Side-chain replacements in a minibinder against a Nitrosocosmicus DUF4325 domain-containing protein

Target sequence: MIGMSVVYVEYMKDVFSSTLTMGPDTREELDKTLINVPYTEIILDFSGIKSMSFEFAKEYCSIKNKSNKTVNEVNLPLELMPIMDKASECNSL

Starting binder, 87 residues: SSVKERVVRALERIFERMKGMSVQEKFNIASILADIVIEIMGPDREVEKAVKIAAVAGEPEAFYEALKSKAKSDEELLEFARRIEGL

The site on the DUF4325 protein comprised strand residues V9, E10, Y11, E41, I43, D45, N72 and V74, helix residue D14, and loop residues V6, V7 and N75. The binder faced it with helix 2 (V23, Q24, F27) and helix 3 (R45, E48, K49, K52, I53, V56). All structures and effects on binding described here were computed, not measured in a laboratory.

The first variant carried K49E. Binder K49 had formed a salt bridge with target E10 and rested against Y11. The predicted verdict was an impaired binder. The complex could not be modelled reliably, but an acid in place of the lysine would plausibly repel E10.

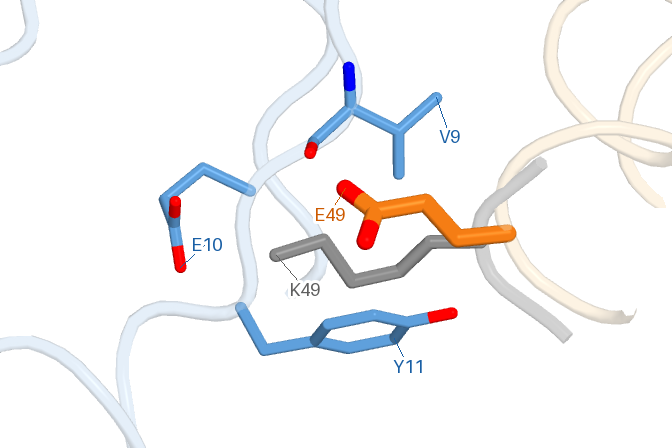
K49E beside target V9, E10 and Y11, with the old side chain in gray, the new one in orange and target residues in blue. The close-ups each come from a single predicted structure, whose polar contacts are dashed; the discussion ignores those that don't recur across predictions.

E48T replaced the binder glutamate that hydrogen-bonded to target Y11. With E48T, the binder was predicted to hold the target less tightly. Its placement was uncertain; threonine may be too short to reach Y11.

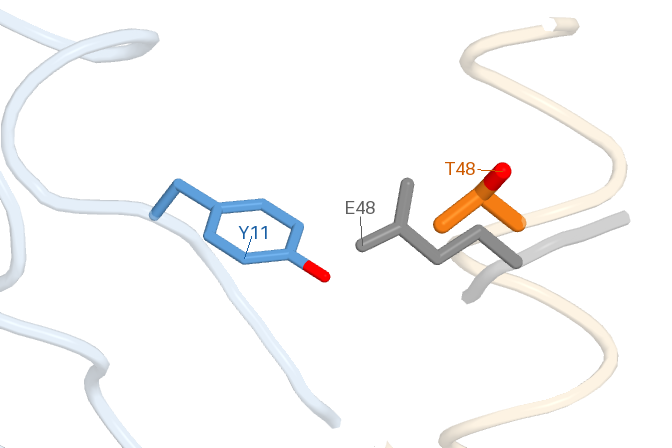
E48T beside target Y11.

E48K exchanged the same partner of target Y11 for a long, positive side chain. Modelled with the target, this variant was seemingly a weaker binder. No dependable arrangement emerged, although lysine's inability to accept a hydrogen bond from the tyrosine hydroxyl offers one explanation.

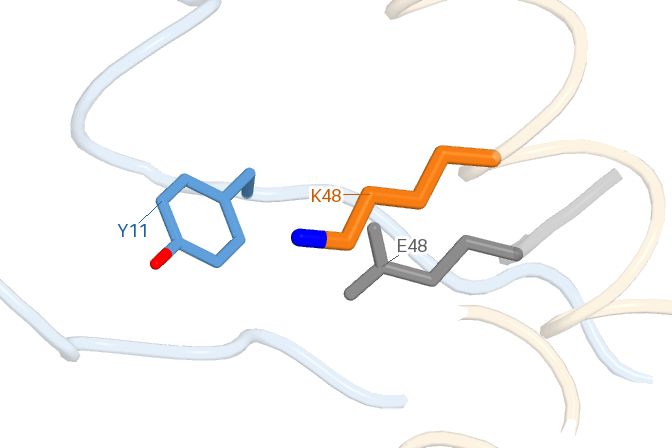
E48K beside target Y11.

F27Y added a hydroxyl to the binder ring that lay against target I43, D45 and V74. The computed result was a greatly improved binder. Y27 kept those contacts, reached target V9 and hydrogen-bonded to D45. Tyrosine probably suited this mixed patch by covering its hydrophobic residues while giving the carboxylate a partner. This became the best design so far.

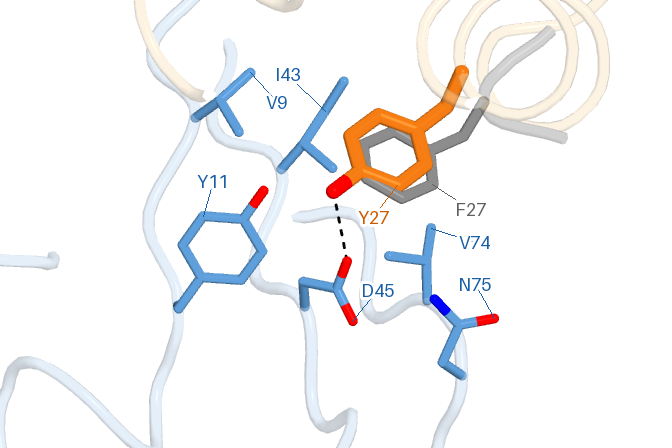
F27Y among target V9, Y11, I43, D45, V74 and N75.

V23K and Y27W were introduced together. Binder V23 had touched target I43 and N72, while Y27 had contacted V9, I43, D45 and V74. With this pair, predicted binding was far weaker. Yet K23 added a salt bridge to target E41, and W27 kept the D45 hydrogen bond and reached Y11. These contacts did not explain the loss, and neither replacement could be singled out.

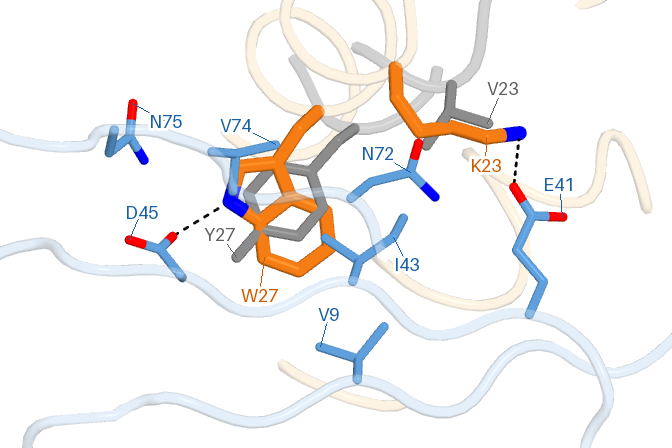
V23K and Y27W with target V9, E41, I43, D45, N72 and V74.

The next variant combined S2L in helix 1 with A57V in helix 3. Binder S2 had no lasting target contact, and A57 only grazed target S5. In the model, this was a stronger binder. L2 remained unengaged, V57 settled against target V7, and binder K52 gained a salt bridge to D45. Added hydrophobic contact may have helped, although the replacements were not tested separately. Both joined F27Y in the best design so far.

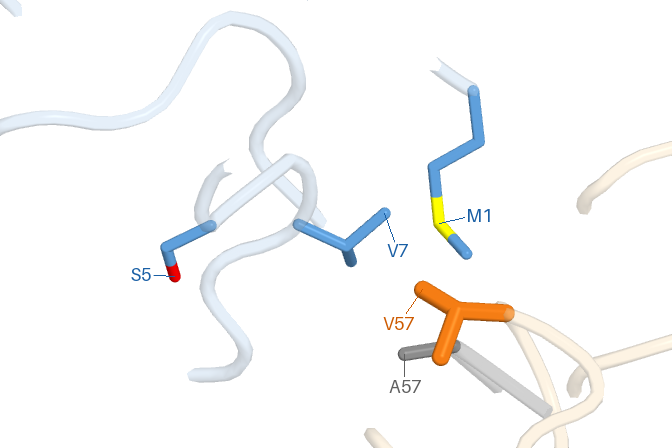
A57V near target M1, S5 and V7.

R45Y and E48Q altered neighbouring turns of helix 3. Binder R45 had leaned on target Y11 and formed a salt bridge with D14, and E48 had hydrogen-bonded to Y11. The prediction was a severely impaired binder. Y45 still met Y11 and hydrogen-bonded to D14, but Q48 disengaged. Binder Q24 gained a bond to the target N75 backbone, while K49 lost target V9 and K52 its bridge to D45. Neutral groups may have substituted poorly for charged ones.

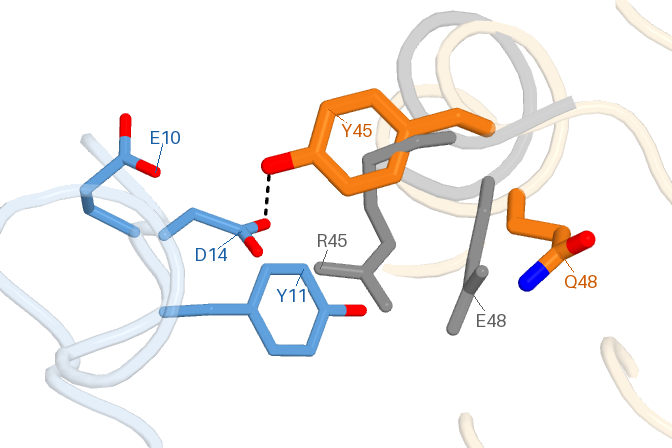
R45Y and E48Q near target E10, Y11 and D14.

R45F alone put a nonpolar ring in place of the arginine contacting target Y11 and D14. With R45F, the binder was expected to bind much less tightly. F45 merely brushed those residues, and the links from binder K49 to target V9 and from K52 to D45 disappeared. The ring's inability to pair with D14 probably contributed.

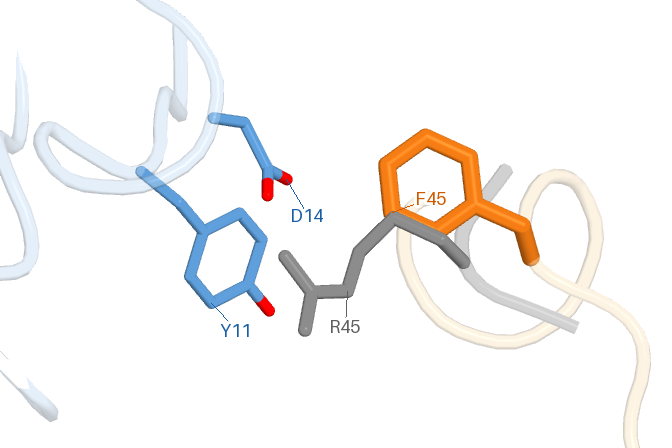
R45F near target Y11 and D14.

R45N replaced that same partner of target Y11 and D14 with a short amide. The modelled variant appeared to be a weaker binder. N45 scarcely reached either residue, suggesting that polarity without arginine's length and charge was insufficient.

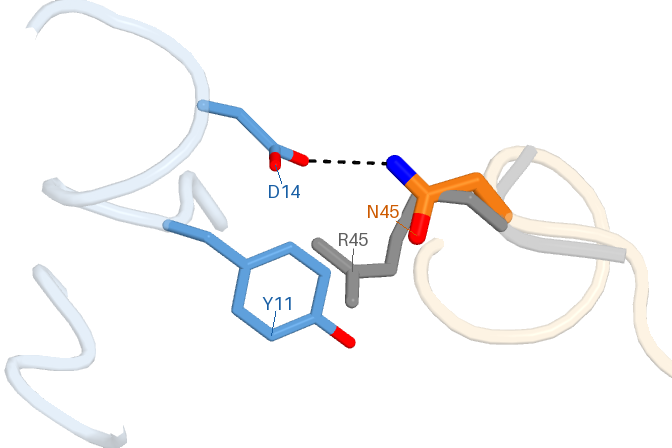
R45N near target Y11 and D14.

Y27E and E48K changed both the binder ring over target V9, I43, D45 and V74 and the glutamate bonded to Y11. The computed verdict was a greatly impaired binder. No trustworthy binding geometry was obtained. E48K had been unfavorable alone, and E27 probably compounded this by placing an acid near target D45.

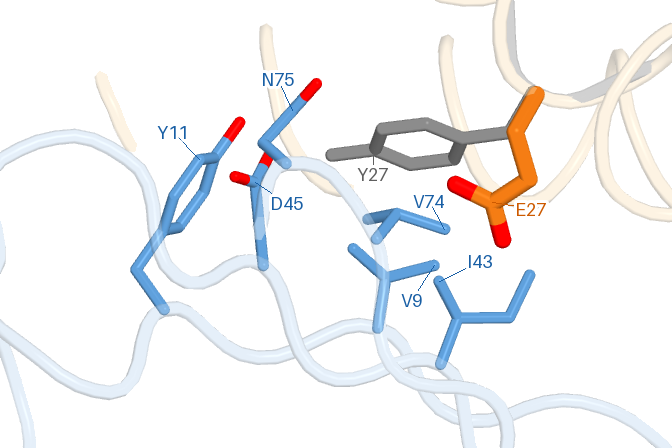
Y27E, overlaid on the earlier design's pose, with target V9, Y11, I43, D45, V74 and N75.

R45V was paired with V57Y. Binder R45 had engaged target Y11 and D14, and V57 had touched V7. With these replacements, predicted affinity fell sharply. Y57 kept V7 and hydrogen-bonded to target E41, and binder Q24 bonded to N75, but V45 made no sustained contact and Y27 lost target V9. Removal of the arginine may have outweighed the new bonds, although a cost from Y57 could not be excluded.

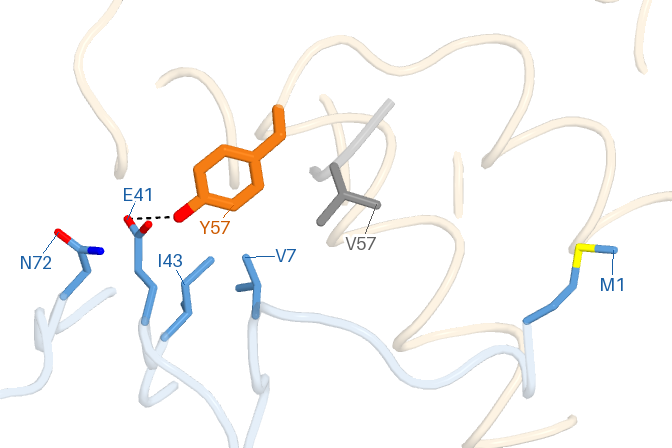
V57Y among target M1, V7, E41, I43 and N72.

Y27M and K49L introduced aliphatic side chains. Binder Y27 had covered the patch around target I43 and bonded to D45, while K49 had lain along V9 and Y11 and paired with E10. This variant was modelled as a far weaker binder. It could not be positioned with confidence; hydrophobicity presumably could not make up for the missing hydroxyl and charge.

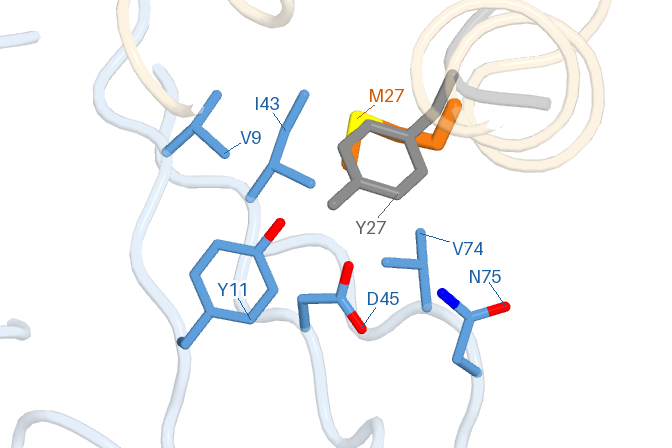
Y27M among target V9, Y11, I43, D45, V74 and N75.

K52R conserved the charge of the binder lysine that hydrogen-bonded to target Y11 and bridged to D45. The predicted outcome was a strongly impaired binder. R52 kept the Y11 bond but not the salt bridge. Binder E48 also lost its bond to Y11, and Y27 and K49 lost target V9, so the bulkier guanidinium may have disturbed its neighbours.

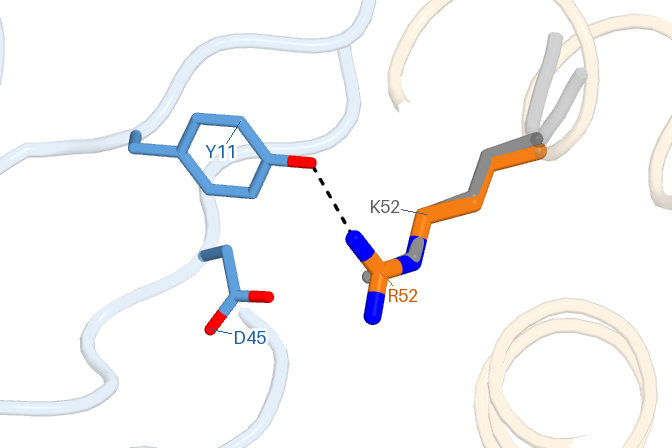
K52R with target Y11 and D45.

R45A and K52F removed the binder's charged partners of target D14 and D45, both of which also contacted Y11. With both replacements, computed binding was much looser. A45 fell out of contact, and F52 lay against target V9. Binder Y27 and K49 lost V9 and E48 lost its Y11 bond, although Q24 bonded to target N75. Disruption of the polar network around Y11 was a likely cause.

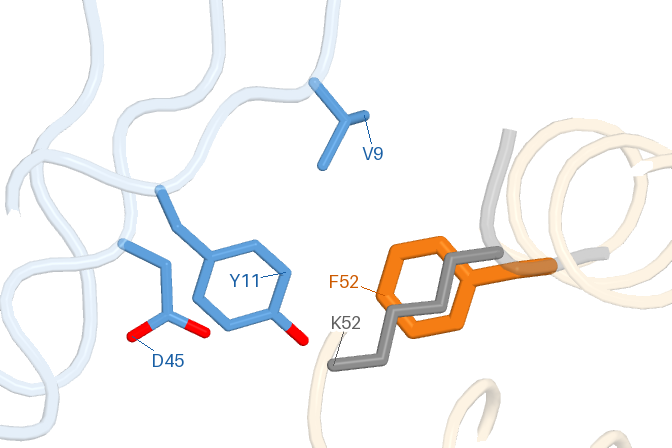
K52F with target V9, Y11 and D45.

I53G removed the helix 3 side chain that rested on target V9. In the modelled complex, the variant appeared to be a far stronger binder. G53 only skimmed target V6, V7 and V9, and the binder shifted. Its Q24 gained hydrogen bonds to the backbone and side chain of target N75, and K49 fitted against E10, while V23 lost I43 and K52 its bridge to D45. Removing bulk may have allowed better seating, despite glycine's usual cost in a helix. I53G was carried into the best design so far.

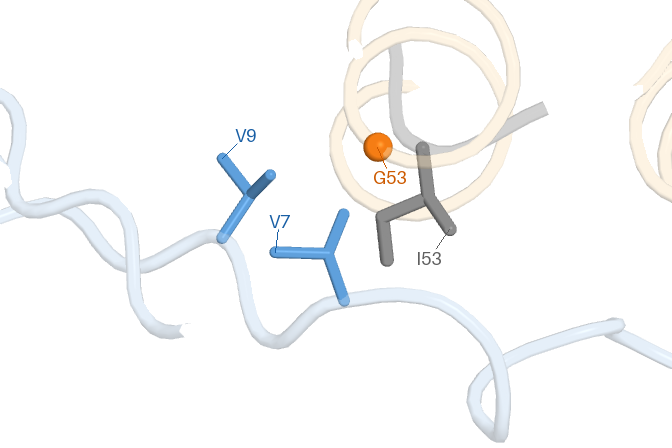
I53G near target V7 and V9.

Y27F took the hydroxyl from the binder ring, which now contacted target I43, D45 and V74 and hydrogen-bonded to D45. The predicted verdict was an impaired binder. F27 kept the packing and added target V9 but lacked the hydrogen bond, supporting the inference that the hydroxyl gave tyrosine its advantage.

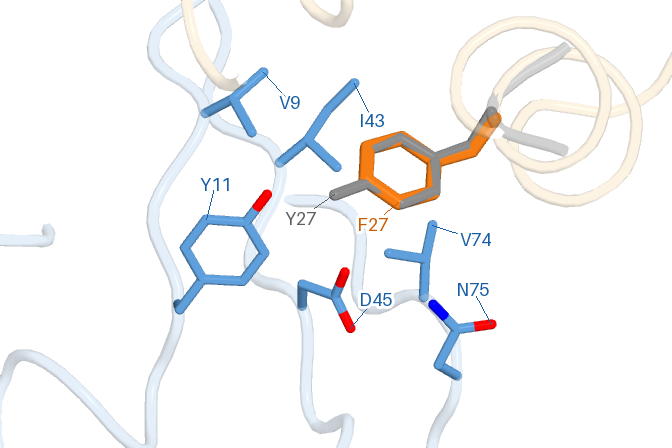
Y27F among target V9, Y11, I43, D45, V74 and N75.

The best design overall carried S2L, F27Y, I53G and A57V. Its interface was modelled confidently, and it was predicted to bind far better than the starting binder.

Final sequence: SLVKERVVRALERIFERMKGMSVQEKYNIASILADIVIEIMGPDREVEKAVKGAAVVGEPEAFYEALKSKAKSDEELLEFARRIEGL

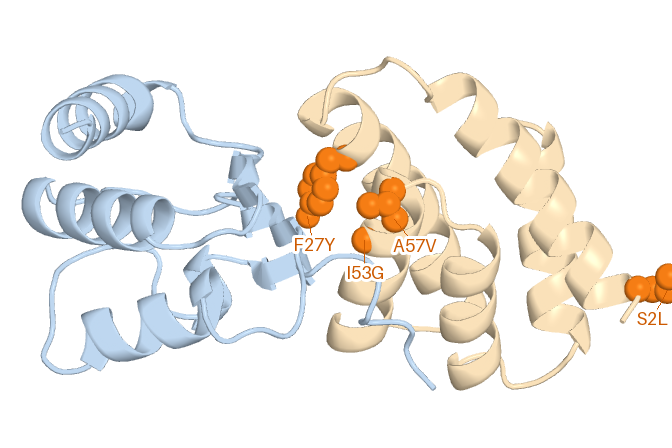
The whole final complex, with the target in pale blue, the binder in pale orange and side chains that differ from the start as orange spheres.

Against this target, the predictions favored tyrosine at binder position 27, covering target I43 and V74 and bonding to D45, with V23 against N72 and Q24 bonding to N75. On helix 3, they favored charged side chains around target Y11: R45 and K49 paired with D14 and E10, and E48 and K52 hydrogen-bonded to Y11 itself. Further along, they favored glycine over isoleucine at 53, with valines at 56 and 57 meeting target I43 and V7, although V57 was introduced only alongside S2L. They argued against neutralizing or reversing those helix 3 charges, enlarging K52 to arginine, or replacing Y27. Additional contacts alone did not ensure stronger predicted binding.